Client: The target is a chalcone isomerase family protein from a Rhodocyclaceae bacterium.

Target sequence: MRPERGRRLRRASLALGLWLASFAALAVDLPADLAGRGEWRRVGSGSAHWLGFHLYDVALWGPPAGFSWQRPFALSLRYARGFSRERLAATSVDEIRRLGERDEARLDAWREQLEQAFVDVEAGDVLVGLFEPDFGARFYAGGALHAEIADAELARRFFAIWLDPRTREPDLRVRLLGESDGPGVR

Starting binder: QISEEELEEFKEKIIEIAEAILKRILEAIKEINARNEESGNSGLLLSDDEIFDIFFKIKDMVKEFLREL

A model of the two together, with the target as the first chain:
Amino acid sequence: MRPERGRRLRRASLALGLWLASFAALAVDLPADLAGRGEWRRVGSGSAHWLGFHLYDVALWGPPAGFSWQRPFALSLRYARGFSRERLAATSVDEIRRLGERDEARLDAWREQLEQAFVDVEAGDVLVGLFEPDFGARFYAGGALHAEIADAELARRFFAIWLDPRTREPDLRVRLLGESDGPGVR
Amino acid sequence: QISEEELEEFKEKIIEIAEAILKRILEAIKEINARNEESGNSGLLLSDDEIFDIFFKIKDMVKEFLREL
């Protein structure tokens, strides 16, 4: 005896529900304001850890043409634990320094700008950074635009933390770029 | 004479060593916690978040000292 028809419908419905739930759970969604600015596709996603501690999940969003420093893109971060805005800014400046910036006065000025652009986060909070090559960066917290940095060089250096080939997290960079990134994309 | 690039590479190596030591300390803490749970001993070890905060502060202190070099 094989009551397969009802079981198949339930399995298909459960599998579809799991697939849809998995798809939604993979997305660190873009804010509605940002989604309305253009057509966006998720390029890739991953997680950041330190000494085995989960820091955040992150996704890279770009236009249909794909990731490029000459086009807008966004990083959406869902934090796994709390950080003050001061700690987020200081860590960011440390990474910018590691990537080659040597001017400490410039780094200190950038730290202050990043501090103002960031918010304190708790586990589950989402921050989204938008890179715009002709403007700088925009930061969204709680789904709303929180801050703008009209400094394209700072914006470039900030997003380089994840996307430069010399990033501290090369495996994360590969995942964010979806392995579709060619050698000539920088 | 050490170039600025060589100095920064040395500082990064020191940070890597500190992180490796912290990682080994974390593994030891997890082993102790596992043994305590198995034997019903509820030791007074720090929470995961408290350990993270201490370790992150230690990393920050190391970085601050290195910036003065």
């Amino acid at each position: 005896m094989r009551p397969e028809r009802g079981r198949r419908l339930r399995r298909a419905s459960l599998a579809l529900g799991l697939w849809l739930a998995s798809f939604a759970a993979l997305a660190v969604d873009l804010p509605a304001d940002l989604a309305g600015r253009g057509e966006w596709r998720r390029v890739g996603s991953g997680s950041a850890h330190w000494l085995g501690f989960h820091l955040y999940d992150v996704a890279l969003w770009g236009p249909p043409a794909g990731f490029s420093w000459q086009r807008p893109f966004a990083l959406s971060l869902r934090y796994a634990r709390g950080f003050s805005r001061e700690r987020l800014a200081a860590t960011s400046v440390d990474e910018i320094r590691r990537l080659g910036e040597r001017d400490e006065a410039r780094l200190d000025a950038w730290r202050e700008q990043l501090e103002q652009a960031f918010v304190d986060v708790e586990a589950g909070d989402v921050l989204v950074g938008l890179f715009e090559p002709d403007f700088g960066a925009r930061f969204y917290a709680g789904g709303a635009l929180h801050a703008e940095i009209a400094d394209a060089e700072l914006a470039r250096r900030f997003f380089a933390i994840w996307l430069d080939p010399r990033t501290r997290e090369p495996d994360l960079r590969v995942r964010l770029l979806g392995e579709s990134d060619g050698p000539g994309v920088r | 004479q050490i170039s600025e690039e060589e100095l920064e590479e040395f500082k990064e190596k020191i940070i890597e060593i500190a992180e490796a030591i912290l990682k080994r300390i974390l593994e030891a803490i997890k082993e102790i916690n596992a043994r305590n749970e198995e034997s019903g001993n509820s030791g007074l070890l720090l929470s995961d978040d408290e350990i993270f905060d201490i370790f992150f502060k230690i990393k920050d202190m190391v970085k601050e000292f290195l910036r003065e070099l």

Consultant: Every structure here is a computed model of binder and target together, so the outcomes are predictions rather than measurements.

Client: What happens with Lys13Ala, Ser42Glu and Asp60Glu in the binder?

Consultant: Lys13 and Ser42 have no lasting target contact, while Asp60, on the second helix, grazes target Arg87. The modelled interface improves, and this becomes the working design. Glu60 forms a salt bridge with Arg87, while Ala13 and Glu42 stay out of contact. Glutamate's extra reach is the likely reason, though the swaps are not tested separately.

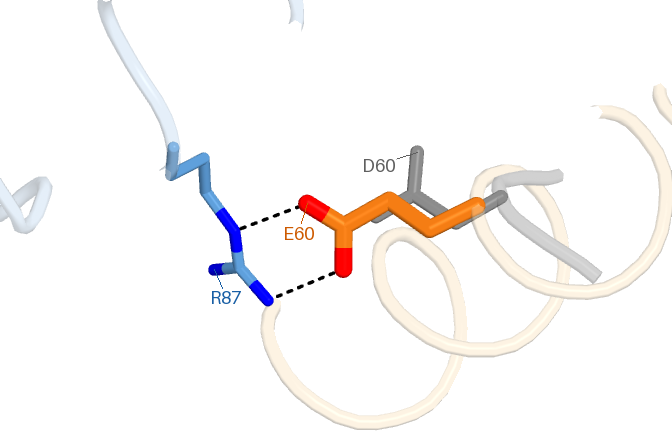
Asp60Glu beside target Arg87, with the old side chain gray, the new one orange and the target's residues blue. Dashes in these pictures mark polar contacts in a single prediction; the text follows the consensus of the predictions, so the two can differ.

Client: What about Glu19Arg with Glu60Lys?

Consultant: Glu19, on the first helix, rests against target Trp50 and hydrogen-bonds to it; Glu60 pairs with target Arg87. The variant ranks far lower. Arg19 only brushes target Trp50 and Leu51, and Lys60 finds no partner. A positive charge probably suits Arg87 poorly, but either swap could contribute.

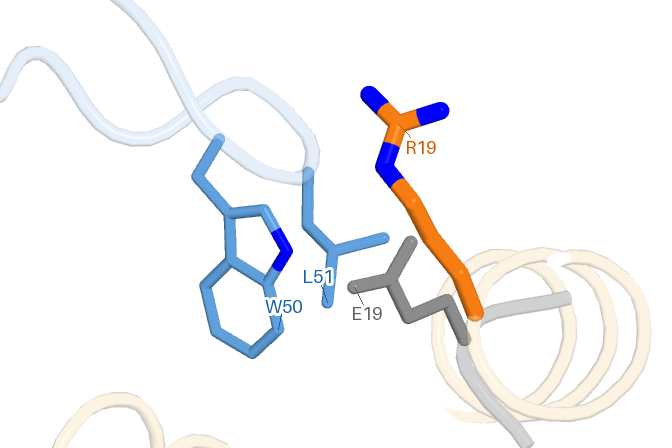
Glu19Arg near target Trp50 and Leu51.

Client: And Ile51Lys with Phe52Pro?

Consultant: Ile51 touches target Phe53, and Phe52 nestles among target Trp50, Phe53, Leu55, Arg81 and Phe83. Predicted affinity decreases sharply. The binder cannot be placed reliably, so its new contacts are unknown. Proline removes the aromatic ring and may disrupt the second helix, while lysine brings charge to a nonpolar contact.

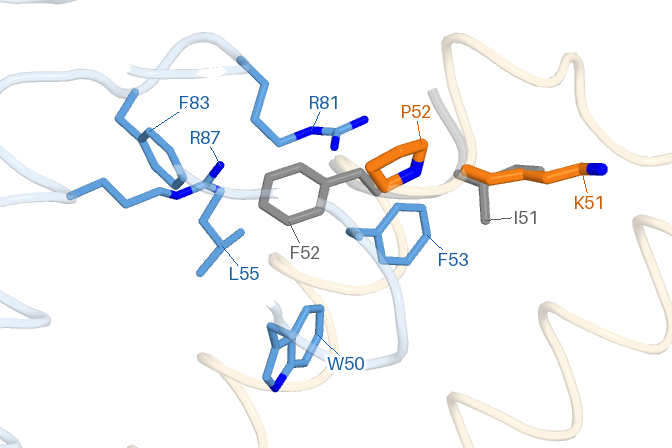
Phe52Pro and Ile51Lys laid onto the earlier pose, near target Trp50, Phe53 and Phe83.

Client: How do Glu19Met, Asp48Met and Phe55Leu fare?

Consultant: Glu19 and Phe55 contact target Trp50, while Asp48 lies against target Phe53 and forms a salt bridge with Arg81. The result is inferior by the score. Met19 and Met48 still touch those rings but lose the hydrogen bond and salt bridge, and binder Leu55 reaches both rings. The polar losses may outweigh that added contact.

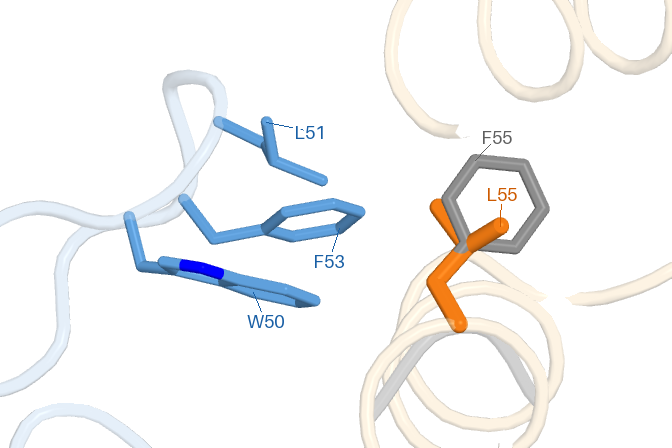
Phe55Leu with target Trp50, Leu51 and Phe53.

Client: What comes of Phe56Glu, Lys63Glu and Arg67Glu?

Consultant: Phe56 leans on target Trp50 and Arg87. Lys63 and Arg67 both pair with target Asp94, though each also sits near a target arginine. The modelled interface deteriorates greatly, and the binder shifts. Glu56 and Glu63 bridge to Arg87 while binder Asp53 loses it; Glu63 also lies near negative Asp94, and Glu67 loses contact. Losing an aromatic contact and adding repulsion plausibly cost more than the new bridges return.

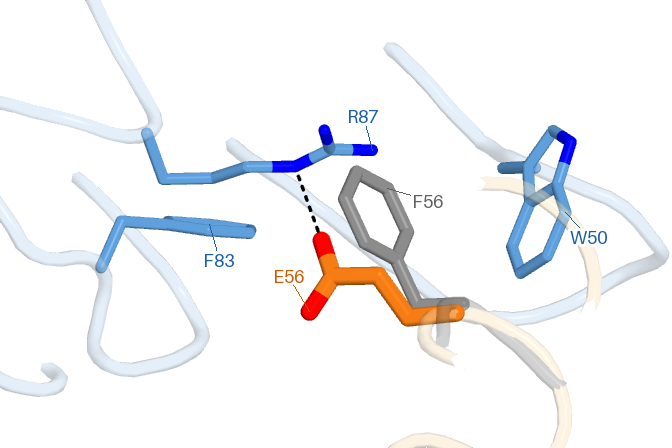
Phe56Glu near target Trp50, Phe83 and Arg87, with the old binder laid onto the new pose.

Client: Suppose the swaps are Leu26Ile and Phe52Tyr?

Consultant: Leu26, on the first helix, touches target Phe53, and Phe52 occupies the target's aromatic patch. This pair ranks far below the working design. Tyr52 keeps the same neighbours and Ile26 adds target Leu51, but binder Glu60 loses its Arg87 bridge and sits near target Asp94. The local contacts do not explain such a drop; perhaps the patch accommodates tyrosine's hydroxyl poorly.

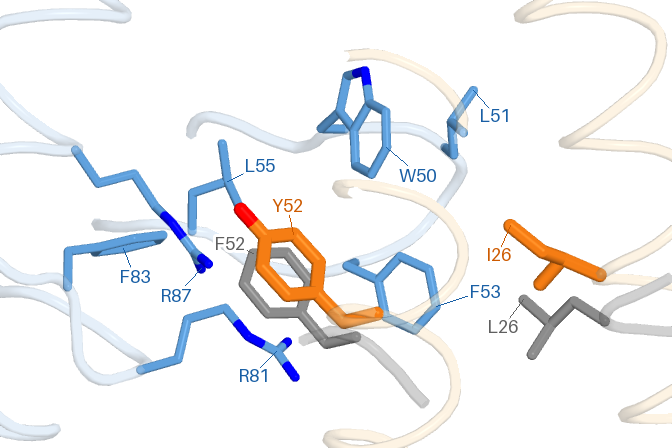
Phe52Tyr and Leu26Ile among target Trp50, Leu51, Phe53 and Phe83.

Client: What do Glu19Tyr, Asp48Leu and Ile51Met do?

Consultant: Glu19 hydrogen-bonds to target Trp50, Asp48 pairs with target Arg81, and both Asp48 and Ile51 touch target Phe53. There is a large decrease in predicted affinity. No trustworthy pose emerges, so the cause is uncertain, although leucine cannot supply Asp48's salt bridge.

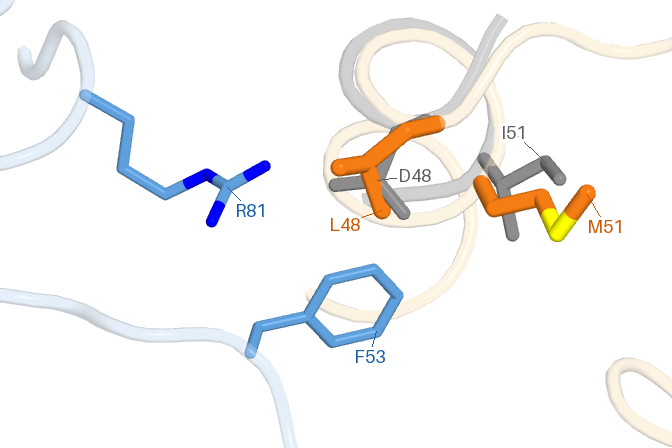
Asp48Leu and Ile51Met laid onto the earlier pose, beside target Phe53 and Arg81.

Client: How about Phe55Leu with Lys59Tyr?

Consultant: Both old residues lie against target Trp50, a helical turn apart. The variant ranks higher and becomes the working design. Binder Leu55 touches target Trp50 and Phe53, Tyr59 rests on Trp50, and binder Lys63 settles against target Asp94. Leucine and tyrosine may fit around the tryptophan better together. Phe55Leu also appeared in a losing round, so it cannot take the credit alone.

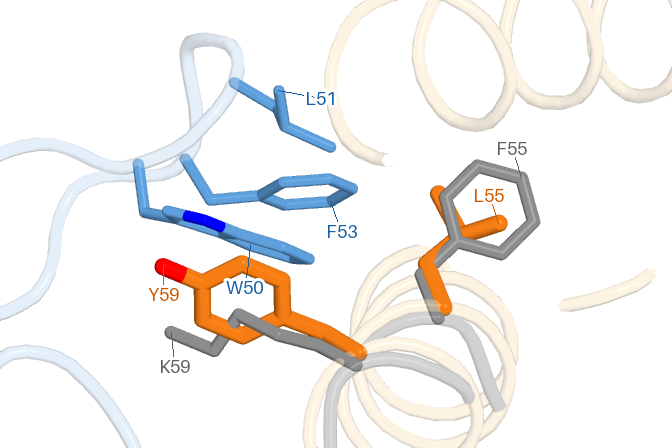
Phe55Leu and Lys59Tyr by target Trp50, Leu51 and Phe53.

Client: From there, what about Asp48Tyr and Leu55Val?

Consultant: Asp48 contacts target Arg81 and Phe53, while binder Leu55 spans target Trp50 and Phe53. The modelled interface deteriorates. Tyr48 keeps Phe53 and hydrogen-bonds to the backbone of target His54, but gives up the Arg81 bridge, which binder Asp53 picks up. Val55 no longer reaches Phe53. The lost charge, or valine's shorter reach and poorer fit in helices, could be responsible.

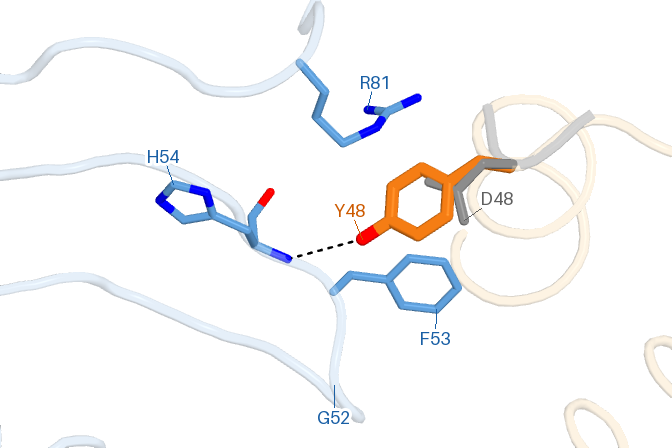
Asp48Tyr with target Phe53, His54 and Arg81.

Client: And a round of Glu19Asp, Leu26Ile and Asp53Tyr?

Consultant: The old residues engage target Trp50, Phe53 and Arg87, respectively. By the score, this variant is far inferior. Asp19 loses the Trp50 hydrogen bond and touches target Leu51, which Ile26 also reaches. Tyr53 trades its salt bridge for a hydrogen bond to the backbone of target Gly82. That trade may be costly, but Leu26Ile is also suspect, having now accompanied two large drops.

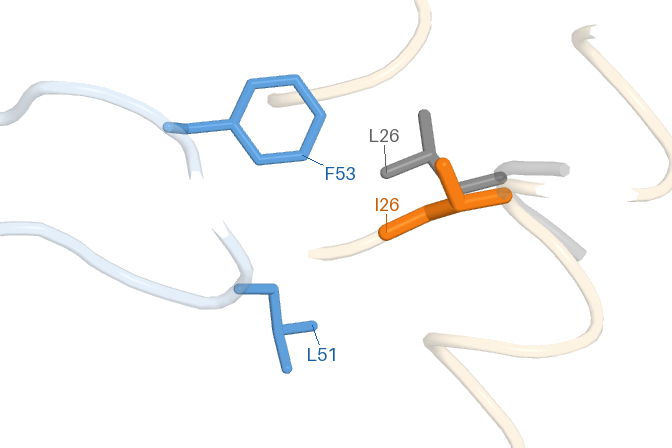
Leu26Ile next to target Leu51 and Phe53.

Client: What follows from Leu26Lys and Lys63Val?

Consultant: Leu26 touches target Phe53, and Lys63 forms a salt bridge with target Asp94. Predicted affinity is about unchanged, so the working design stays. Lys26 keeps Phe53 and hydrogen-bonds to the backbone of target Leu51, while Val63 scarcely reaches Asp94. Target Arg168 loses binder Glu12 but gains a hydrogen bond with Tyr59. Gains and losses may cancel.

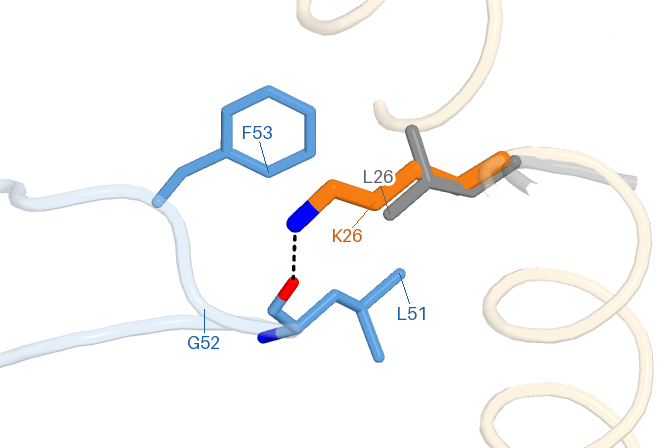
Leu26Lys beside target Leu51, Gly52 and Phe53.

Client: What of Ile51Arg, Phe52Glu and Tyr59Met?

Consultant: Ile51 meets target Phe53, Phe52 fills the aromatic patch, and Tyr59 meets target Trp50. The design ranks much lower. Arg51 and Met59 retain those partners. Glu52 loses target Leu55 and Phe83 and bridges to target Arg87, which binder Glu60 relinquishes. A charge in place of the central ring is the likeliest problem, though it is not isolated.

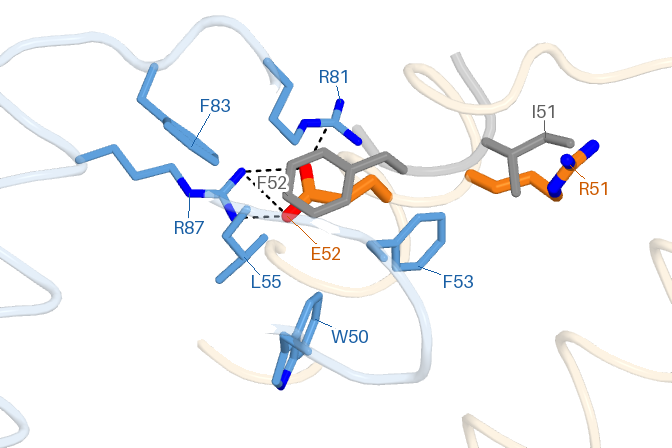
Phe52Glu and Ile51Arg among target Trp50, Phe53, Phe83 and Arg87.

Client: How does the binder take Tyr59Ser, Glu60Asp and Met61Ser?

Consultant: Tyr59 rests on target Trp50, Glu60 lies along target Arg87 in a salt bridge, and Met61 has no regular target partner. Predicted affinity decreases. Ser59 still touches Trp50 and Asp60 keeps the bridge, but binder Lys63 loses target Asp94. The smaller side chains probably cover less surface and may weaken the helix.

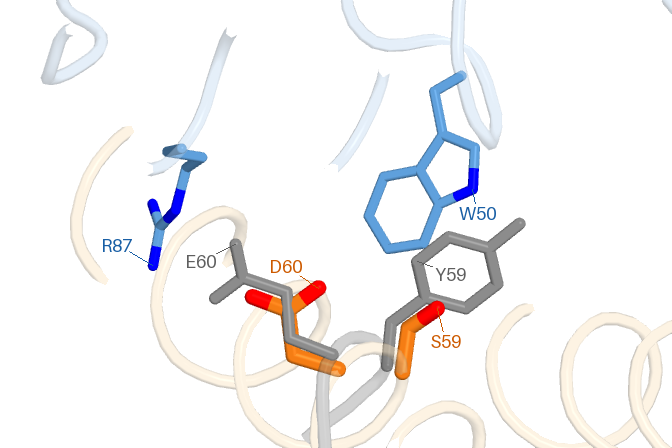
Tyr59Ser and Glu60Asp with target Trp50 and Arg87.

Client: And Glu19Leu, Arg35Glu and Lys63Val?

Consultant: Glu19 hydrogen-bonds to target Trp50, Arg35 makes no lasting contact, and Lys63 pairs with target Asp94. The variant ranks about level and is not carried forward. Leu19 lies against Trp50, Glu35 remains unengaged, and Val63 grazes Asp94. Neither polar interaction seems essential, with nonpolar contact perhaps compensating at position 19.

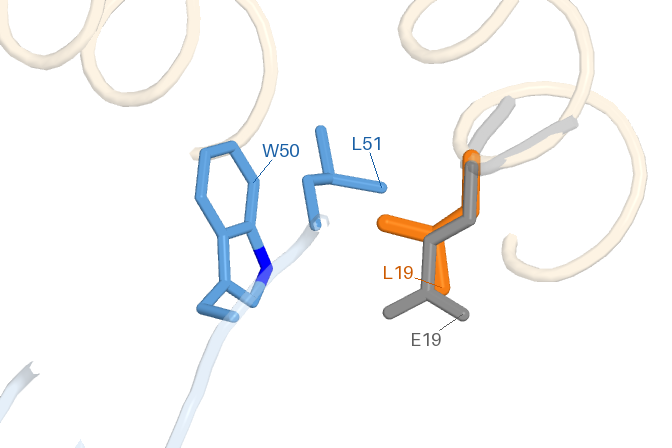
Glu19Leu near target Trp50 and Leu51, with the old binder laid onto the new pose.

Client: What if Lys63Val comes with Arg67Asn?

Consultant: Lys63 pairs with target Asp94, while Arg67 presses against the similarly charged target Arg97. The modelled interface holds roughly steady, and the working design is retained. Val63 touches Asp94, and Asn67 hydrogen-bonds to Asp94 and Arg97. Target Arg168 switches from binder Glu12 to Glu19 and Tyr59. Relieved repulsion and new hydrogen bonds may offset the lost Asp94 bridge.

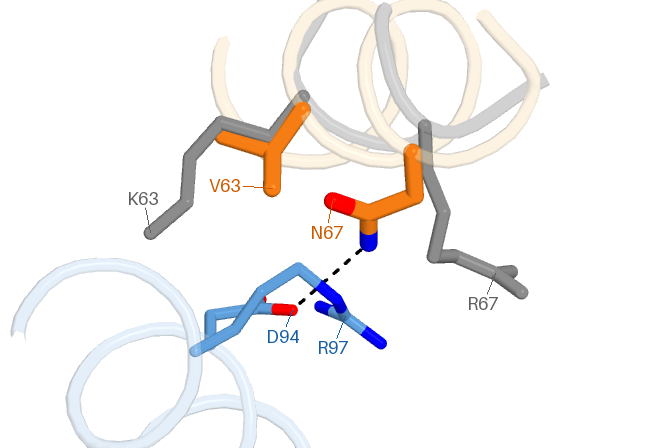
Arg67Asn and Lys63Val by target Asp94 and Arg97, with the old binder laid onto the new pose.

Client: How do Leu26Lys and Lys57Asn compare?

Consultant: Leu26 contacts target Phe53, and Lys57 just brushes target Arg87. The variant is about equal by the score and is not adopted. Lys26 again keeps Phe53 and bonds to the backbone of target Leu51, Asn57 hydrogen-bonds to Arg87, and binder Glu8 loses target Arg102. Such hydrogen bonds may add little because they compete with water.

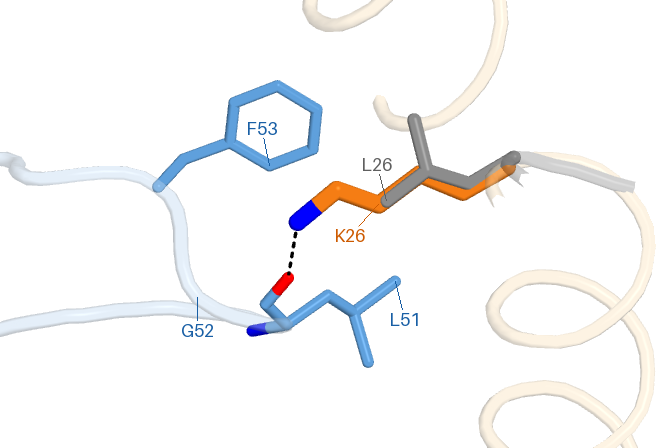
Leu26Lys with target Leu51, Gly52 and Phe53.

Client: Which design comes out best overall?

Consultant: The one from round eight, which ranks above the start and carries Lys13Ala, Ser42Glu, Phe55Leu, Lys59Tyr and Asp60Glu.

Final binder: QISEEELEEFKEAIIEIAEAILKRILEAIKEINARNEESGNEGLLLSDDEIFDILFKIYEMVKEFLREL

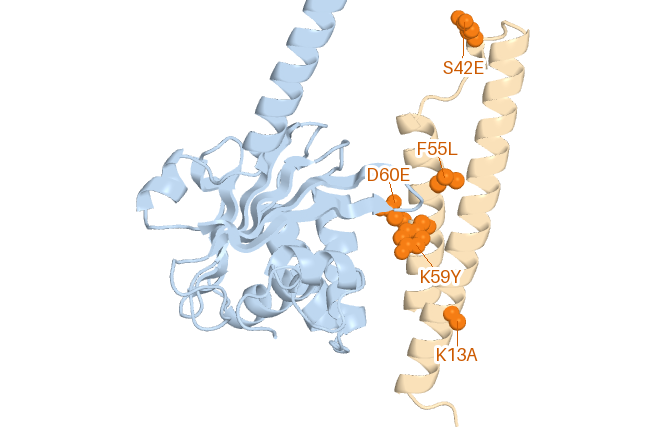
The whole final complex, with the target pale blue, the binder pale orange and side chains that differ from the start as orange spheres.

Client: So what does this target want from a binder?

Consultant: The predictions favor a nonpolar face around target Trp50 and Phe53. Binder Phe52 is its centre, supported by aliphatic Ile51 and Leu55, aromatic Phe56 and Tyr59, and Leu22 and Leu26 from the first helix. They also favor acids alongside that face: binder Asp48 and Asp49 for target Arg81, and binder Asp53 and Glu60 for target Arg87.

The binder's edges look more tolerant, accepting leucine at 19, lysine at 26, valine at 63 and asparagine at 57 or 67 without clear gain. Because the swaps come in groups, individual blame remains an inference. Still, the predictions favor leaving Phe52 alone and avoiding charges at 51 and 56, isoleucine at 26, smaller side chains at 55 and 59, and removal of the acids that face the target's arginines.